Biochemist: The target is a putative RNA-binding protein of the YhbY family from Erysipelothrix, possibly a single domain of it.

Target sequence: MLSKDQKKELKRISHEEKTTVFIGKNGLTETVYETFETSMLAHNLVKVSIQKNSDVTILEAVEAFEDRFSCDLVSKIGRVAVFYRFSKNGRIKV

Starting minibinder, 72 residues: SHMSRSERFKALAEEYVALTDDPEDAKAQKEIFGNMFEAFEPDPKEDREELYDKAIKALEKGIAEKKAEKAQ

This is the structural model for those sequences.
């Protein structure tokens, strides 16, 4: 569970994160879920972007990723959401 | 052919993008796969083979599905 201070620090770090998960015209597909899992395993702070051509809302995406994976929402601004998962071997610790 | 996992990932990512009909999606996918490659290669000696294997398997499945759709 992330504190307010932890979320603030993760938001600051996330400015430098590149997007590694994209939700486009086909929505929340297994490829999207597999990409999210792989990204979170590689780097425990993951930025997701929803393209305007997608019918998926940011709230639907957040719910889907939180329901399927053990991760914490860090920020949700426009069509971009950032997620964190604590890992002993993770590159980012707060 | 003798190909590293990182070379295999790049080749499959290029094929996946080439099979993507929506130009906005194709452009975003190209950027995303580039970003994923950078995330996989943070340390030259680190064992990232399992992550590459997962990404390669996912791309192979996606390419097969796109080819099946185009054959219909």
């Amino acid at each position: 569970m992330l504190s307010k201070d932890q979320k603030k620090e993760l938001k600051r770090i996330s400015h430098e994160e590149k997007t590694t998960v994209f939700i486009g015209k086909n929505g929340l597909t297994e490829t999207v879920y597999e990409t999210f899992e792989t990204s979170m395993l590689a780097h425990n702070l993951v930025k997701v972007s929803i393209q305007k051509n997608s019918d998926v809302t940011i709230l639907e995406a957040v719910e889907a990723f939180e329901d399927r994976f053990s991760c914490d929402l860090v920020s949700k601004i426009g069509r971009v959401a950032v997620f964190y998962r604590f890992s002993k071997n993770g590159r980012i610790k707060v | 052919s003798h190909m590293s996992r990182s070379e295999r990932f790049k080749a499959l990512a290029e094929e996946y993008v080439a099979l993507t009909d929506d130009p906005e999606d194709a452009k975003a996918q190209k950027e995303i796969f580039g970003n994923m490659f950078e995330a996989f290669e943070p340390d030259p000696k680190e064992d990232r083979e399992e992550l590459y294997d997962k990404a390669i398997k996912a791309l192979e499945k996606g390419i097969a599905e796109k080819k099946a759709e185009k054959a219909q």

How does this design sit on the target?

Structural biologist: It is helical, and the predictions give it no reliable placement. Every structure and binding outcome here comes from computation rather than experiment. Each candidate is built on the best design so far and compared with it.

Biochemist: Does the binder gain or lose affinity with Ala58Met?

Structural biologist: It gains a great deal of predicted affinity, and Met58 is carried forward. The binder now adopts a definite pose, with Met58 in helix 3 lying against the target's helical Glu34 and Thr35. Methionine probably reaches a surface that alanine is too short to cover.

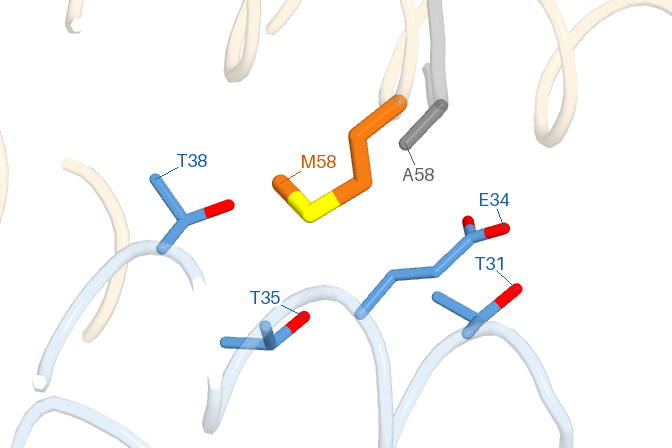
Ala58Met is shown with the old side chain gray, the new one orange, and target Thr31, Glu34, Thr35 and Thr38 blue. In every panel, a dashed line is a polar contact in that particular model; a bond that most other predictions lack is treated as absent in the text.

Biochemist: Does binding survive Tyr16Gln with Phe40Ser intact?

Structural biologist: No, predicted binding weakens sharply. Before, Tyr16 in helix 1 grazes target Thr31, and Phe40 in helix 2 covers target Thr38 and Ala42. Afterward, no dependable pose emerges. Losing the phenylalanine's nonpolar packing is a plausible cause, but the substitutions cannot be separated.

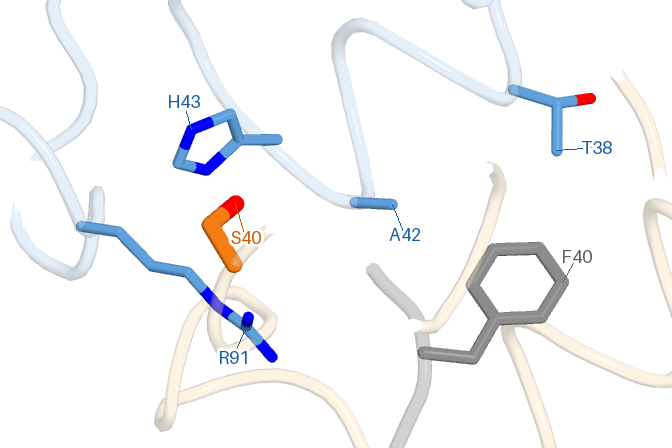
Phe40Ser is laid onto the earlier design's pose, beside target Thr38, Ala42, His43 and Arg91.

Biochemist: True or false: Asp25Trp with Lys54Tyr would cost some binding.

Structural biologist: True, the predicted loss is large, and the placement becomes uncertain. Asp25 in helix 2 touches target Phe22 and Gly24 and hydrogen-bonds to target Asn53 and the Lys25 backbone. Lys54 in helix 3 meets target Leu41 and forms a salt bridge with target Glu37. Bulky, neutral rings seem poor replacements for these charged groups.

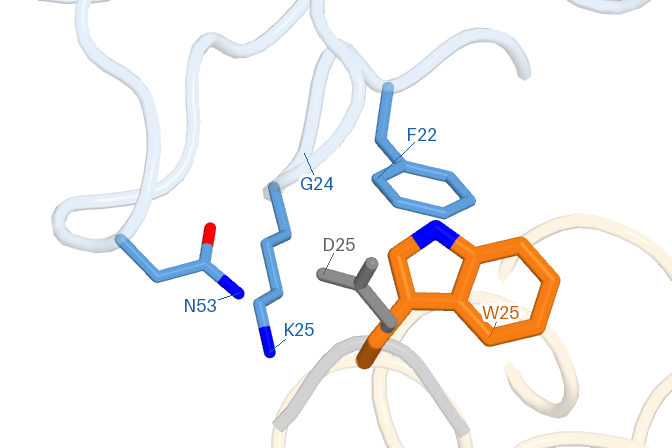
Asp25Trp is laid onto the earlier design's pose, near target Phe22, Gly24, Lys25 and Asn53.

Biochemist: Does Lys54His with Ala55Asn gain or lose affinity?

Structural biologist: It loses much of its predicted affinity and has no settled pose. Histidine, shorter and mostly neutral, probably cannot keep the salt bridge to target Glu37. Binder Ala55 only brushes target Thr38, but a larger asparagine there could also contribute.

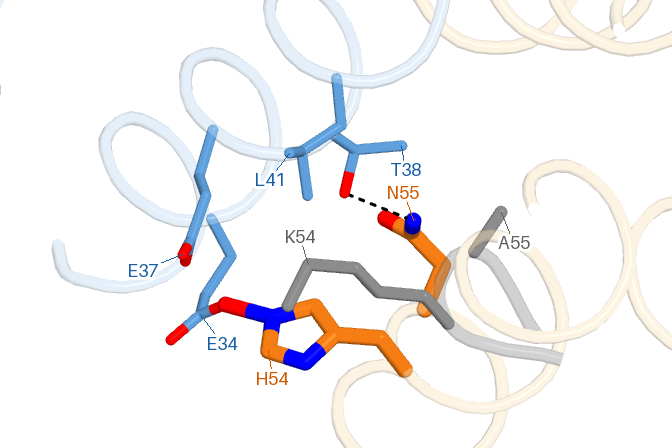
Lys54His and Ala55Asn appear with target Glu34, Glu37, Thr38 and Leu41.

Biochemist: Does binding survive Asp25Glu alone?

Structural biologist: No, modelled binding weakens greatly, and the binder cannot be placed reliably. The charge is unchanged, so the extra methylene probably pushes the carboxylate out of register with target Asn53 and the Lys25 backbone.

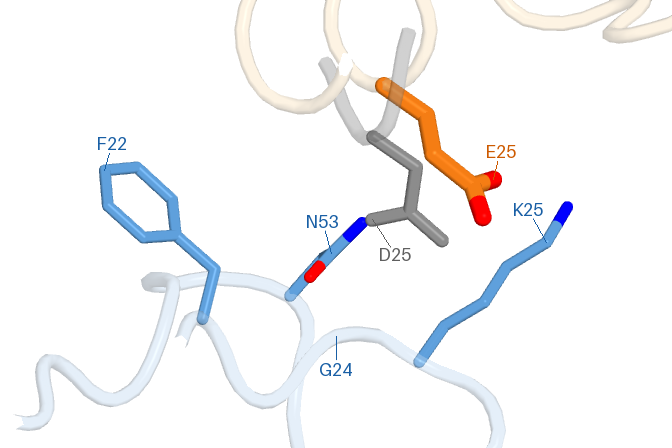
Asp25Glu appears with target Phe22, Gly24, Lys25 and Asn53.

Biochemist: True or false: Met36Thr would cost some binding.

Structural biologist: True, predicted binding falls, and the pose becomes doubtful. Met36 in helix 2 spans target Thr20, in a loop, and Thr38, in a helix. Short, polar threonine may fill that space poorly, and its branching is less favorable in a helix.

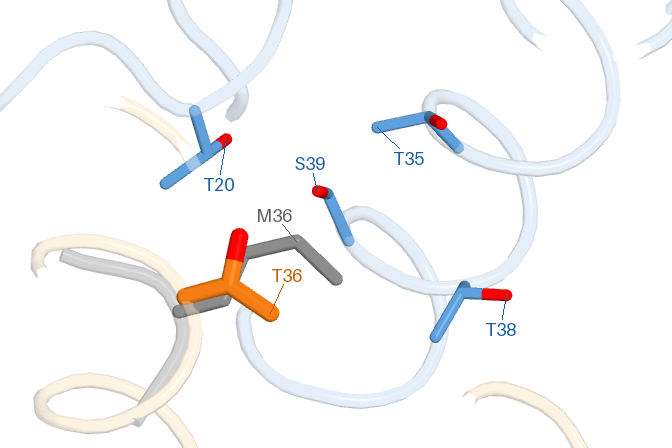
Met36Thr is shown with target Thr20, Thr35, Thr38 and Ser39.

Biochemist: Does Leu51Arg raise or lower affinity?

Structural biologist: It lowers predicted affinity steeply. Leu51 in helix 3 rests on target Leu41 and Ala42, whereas the arginine candidate finds no clear position. That nonpolar patch likely offers little compensation for stripping water from a charge.

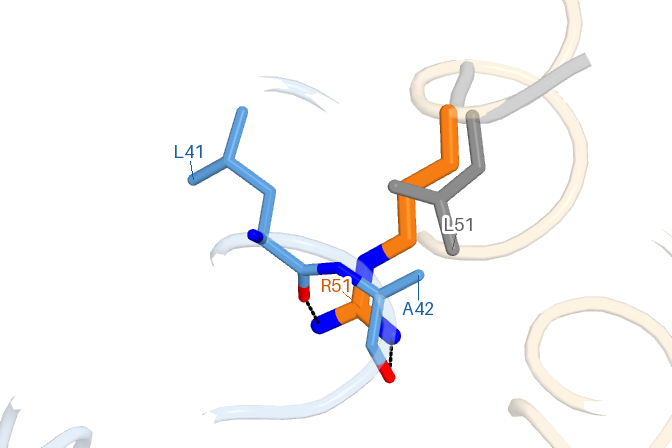
Leu51Arg is shown beside target Leu41 and Ala42.

Biochemist: Does binding stay intact with Asp25Glu and Ala28Glu together?

Structural biologist: No, it is predicted to be far weaker, with no trustworthy pose. Ala28 in helix 2 sits against target Phe22 and Gln51, where glutamate might be crowded. However, Asp25Glu is very damaging by itself, so this says little about binder position 28.

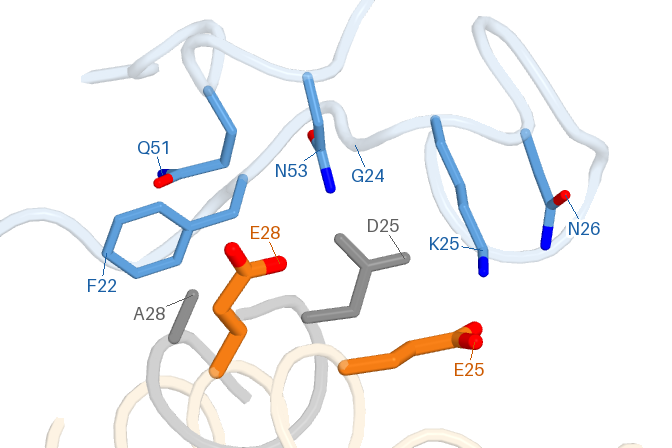
Asp25Glu and Ala28Glu appear with target Phe22, Lys25, Gln51 and Asn53.

Biochemist: True or false: Ile32Val would cost some binding.

Structural biologist: False; it gains predicted binding and becomes the best design so far. Valine in helix 2 keeps isoleucine's contacts with target Thr19, Thr20, Val21 and Phe22, while binder Met36 now also reaches target Thr35. A smaller side chain may let the helix settle closer.

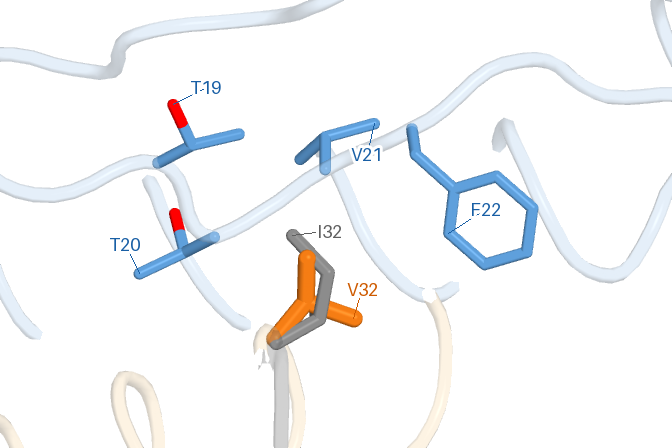
Ile32Val is shown with target Thr19, Thr20, Val21 and Phe22.

Biochemist: Does Ala28Glu with Gln29Tyr gain or lose affinity?

Structural biologist: It loses heavily in the predictions, leaving the pose unresolved. Both original helix 2 residues touch Phe22 on a target strand. Larger replacements may crowd that ring, though either could be responsible.

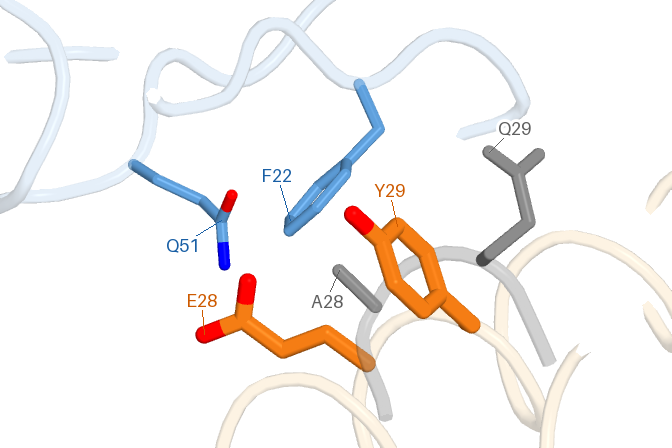
Ala28Glu and Gln29Tyr appear with target Phe22 and Gln51.

Biochemist: Does binding survive Gln29Met with Asn35Leu?

Structural biologist: No, computed binding drops sharply, and no convincing pose remains. Asn35 in helix 2 contacts target Lys18 and hydrogen-bonds to the target's Thr19 backbone. Leucine's side chain cannot make that bond, which may explain the loss, although changing binder Gln29 beside target Phe22 could matter too.

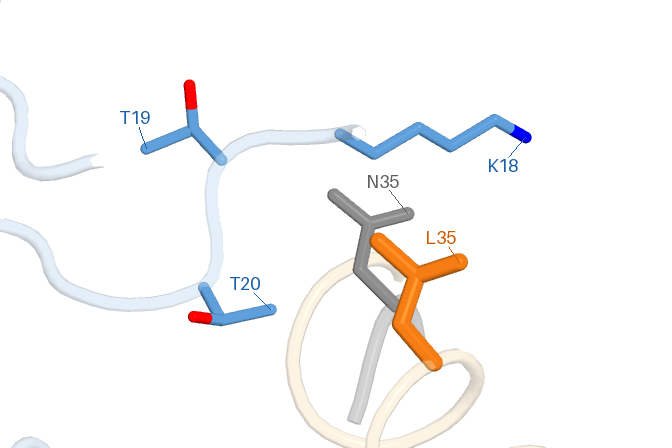
Asn35Leu is shown with target Lys18, Thr19 and Thr20.

Biochemist: True or false: Asn35Glu with Leu51Ile would cost some binding.

Structural biologist: True, much predicted binding is lost, along with any firm placement. Glutamate lacks asparagine's hydrogen-bond donor, which may matter at the target's Thr19 backbone. Isoleucine stays nonpolar but branches earlier than leucine, perhaps fitting target Leu41 and Ala42 less well.

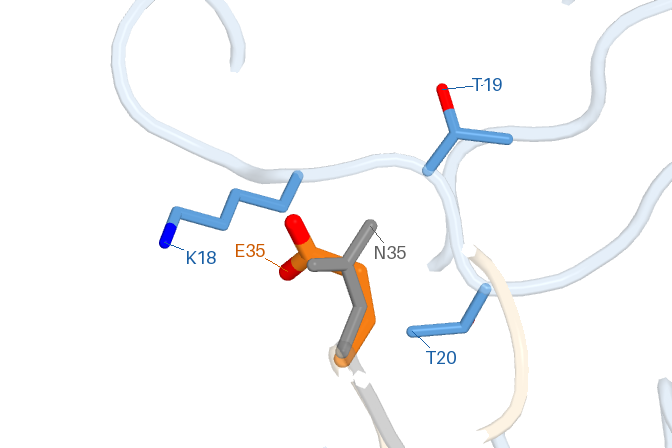
Asn35Glu is laid onto the earlier design's pose, beside target Lys18, Thr19 and Thr20.

Biochemist: Does Asp25Phe gain or lose affinity?

Structural biologist: It loses a great deal of expected affinity, and its position is unclear. The ring cannot reproduce aspartate's hydrogen bonds to target Asn53 and the Lys25 backbone. Taken with glutamate and tryptophan, this suggests that the site needs a short, polar side chain.

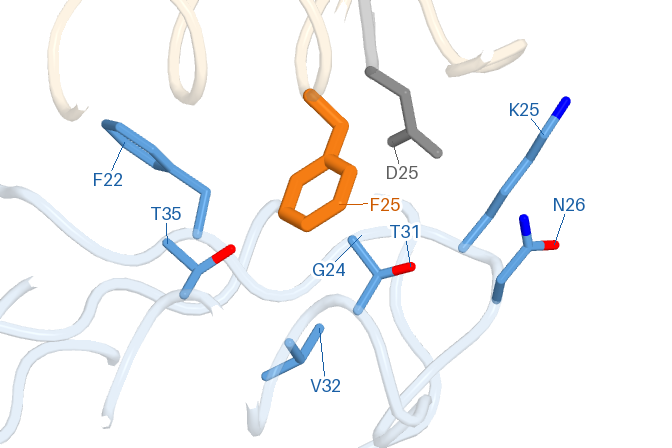
Asp25Phe appears with target Phe22, Gly24, Lys25, Asn26 and Thr31.

Biochemist: Does binding survive Met58Lys intact?

Structural biologist: No, it weakens greatly in the predictions, and the pose is no longer defined. Met58 lies against target Glu34 and Thr35. Lysine has similar reach and could in principle pair with that glutamate, so uncharged packing appears to be what counts here.

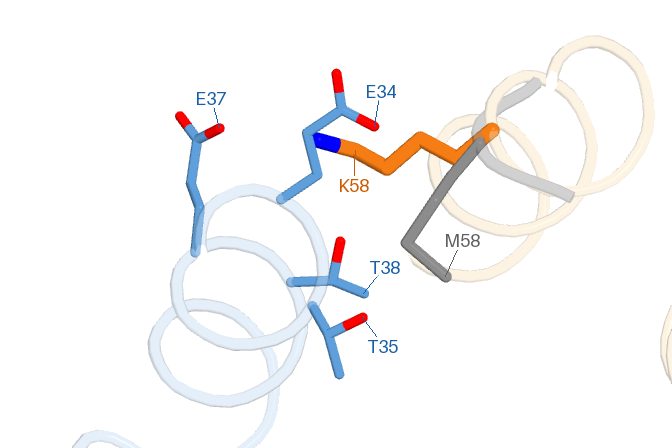
Met58Lys is shown with target Glu34, Thr35, Glu37 and Thr38.

Biochemist: True or false: Val32Ser with Met36Leu would cost some binding.

Structural biologist: False; the predicted gain is large, and both are kept. Ser32 still touches target Phe22 but trades valine's other packing for a hydrogen bond to the target's Thr20 backbone. Leu36 keeps target Thr38, leaves Thr20 and Thr35, and picks up Ser39. Binder Asp25 gains a hydrogen bond to target Gln51, and binder Glu31 takes over from Asp25 and Gln29 against target Phe22. Satisfying an exposed backbone group may be worth more than covering it, but neither substitution earns the credit alone.

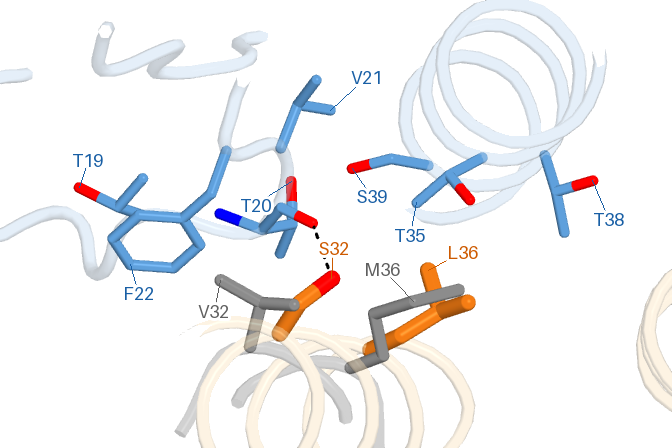
Val32Ser and Met36Leu appear with target Thr20, Phe22, Thr38 and Ser39.

Biochemist: Does Ala28Ser with Leu36Gln raise or lower affinity?

Structural biologist: It lowers predicted affinity. Ser28 stays on target Phe22 and hydrogen-bonds to target Gln51, which binder Glu24 now touches. However, Gln36 abandons target Thr38 and Ser39 for Thr20, and binder Glu41 loses its backbone hydrogen bond to target Arg91. Those losses may outweigh the new bond.

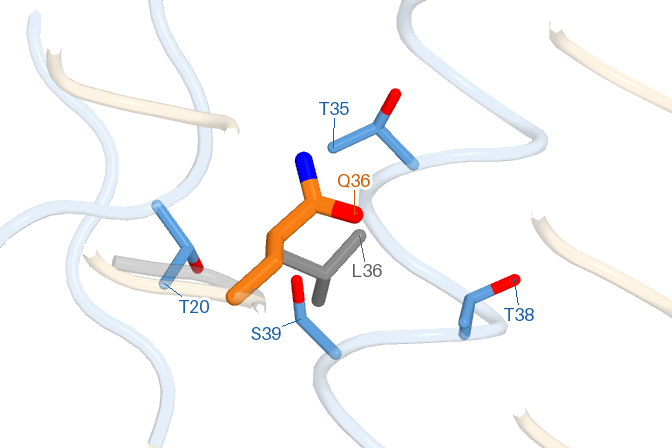
Leu36Gln is shown with target Thr20, Thr35, Thr38 and Ser39.

Biochemist: Does binding survive Asp43Leu with Lys54Arg?

Structural biologist: Yes, predicted binding improves, making this the best design so far. In a binder loop, Asp43 only skims target Arg91, while Leu43 rests on target Ala42. Arg54 moves from target Glu37 and Leu41 to Glu34 and Thr38, forming its salt bridge with Glu34. Binder Ala28, Leu36 and Glu41 lose their respective contacts with target Gln51, Thr38 and Arg91. The added nonpolar cover, the relocated salt bridge or both may more than compensate.

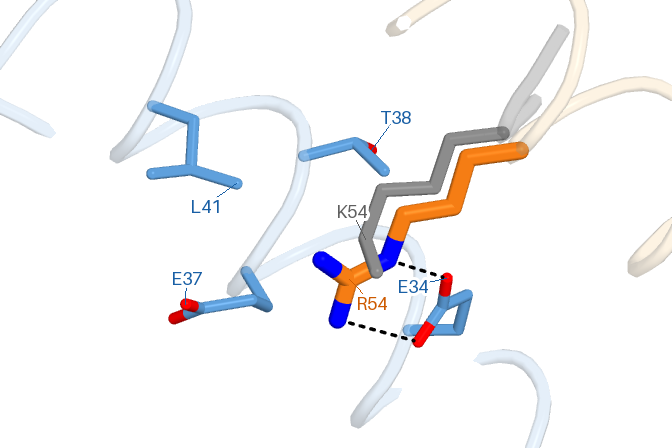
Lys54Arg appears with target Glu34, Glu37, Thr38 and Leu41.

Biochemist: True or false: Phe40Asp with Arg54Tyr would cost some binding.

Structural biologist: True, modelled binding declines. Asp40 makes no lasting contact where phenylalanine covers target Thr38 and Ala42. Tyr54 still meets target Glu34 and Thr38, but without a salt bridge. Binder Tyr16, Asp25 and Leu36 gain packing against target Thr31, Gly24 and Thr38 respectively, apparently too little to make up the difference.

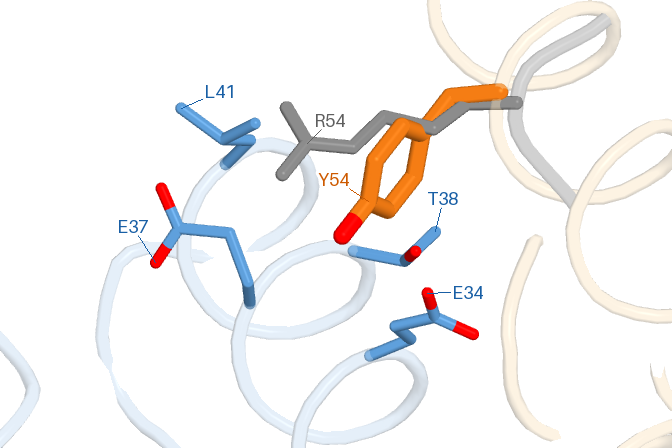
Arg54Tyr is shown with target Glu34, Glu37, Thr38 and Leu41.

Biochemist: Does Glu31Ile with Leu36Asp gain or lose affinity?

Structural biologist: It loses much of its predicted affinity. Ile31 in helix 2 keeps the contact with target Phe22, while Asp36 swaps packing for a hydrogen bond to target Ser39. Binder Asp25 gains target Gly24, and binder Met58 loses target Thr35. These modest shifts hardly explain so large a drop, though partly burying aspartate's charge might.

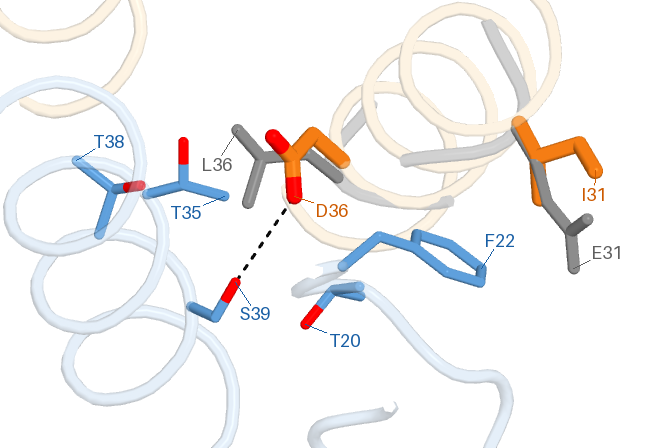
Leu36Asp and Glu31Ile appear with target Thr20, Phe22, Thr35, Thr38 and Ser39.

Biochemist: Which design is best overall?

Structural biologist: The one carrying Ile32Ser, Met36Leu, Asp43Leu, Lys54Arg and Ala58Met. It is predicted to bind far better than the start, with a confidently modelled interface.

Its sequence: SHMSRSERFKALAEEYVALTDDPEDAKAQKESFGNLFEAFEPLPKEDREELYDRAIKMLEKGIAEKKAEKAQ

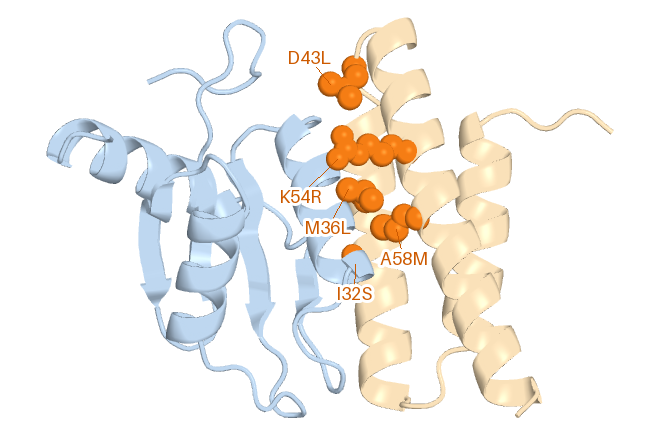
The whole final complex shows the target in pale blue, the binder in pale orange, and side chains that differ from the start as orange spheres.

Biochemist: What does this target want from a binder?

Structural biologist: Along the target's loops, the predictions favor short side chains that hydrogen-bond to its backbone: binder Asp25, Ser32 and Asn35, reaching target Lys25, Thr20 and Thr19 respectively. Asp25, which also bonds to target Gln51 and Asn53, has the clearest support. A small Ala28 seems to suit target Phe22. Binder Asp22 and Glu38 pair with target Lys25 and Lys18, though no candidate tests them.

Along the target's helix, they favor nonpolar packing: binder Met58 on target Thr31, Glu34 and Thr35, binder Leu36 on target Ser39, and binder Phe40, Leu43 and Leu51 around target Ala42. A long, positive side chain at binder position 54 complements that helix's glutamates.

They disfavor enlarging binder Asp25, even to glutamate, and putting positive charge at binder positions 51 or 58. Less certainly, since the evidence comes mostly from paired substitutions, they also disfavor polar side chains at binder positions 36 and 40, rings at 54, and replacing Asn35.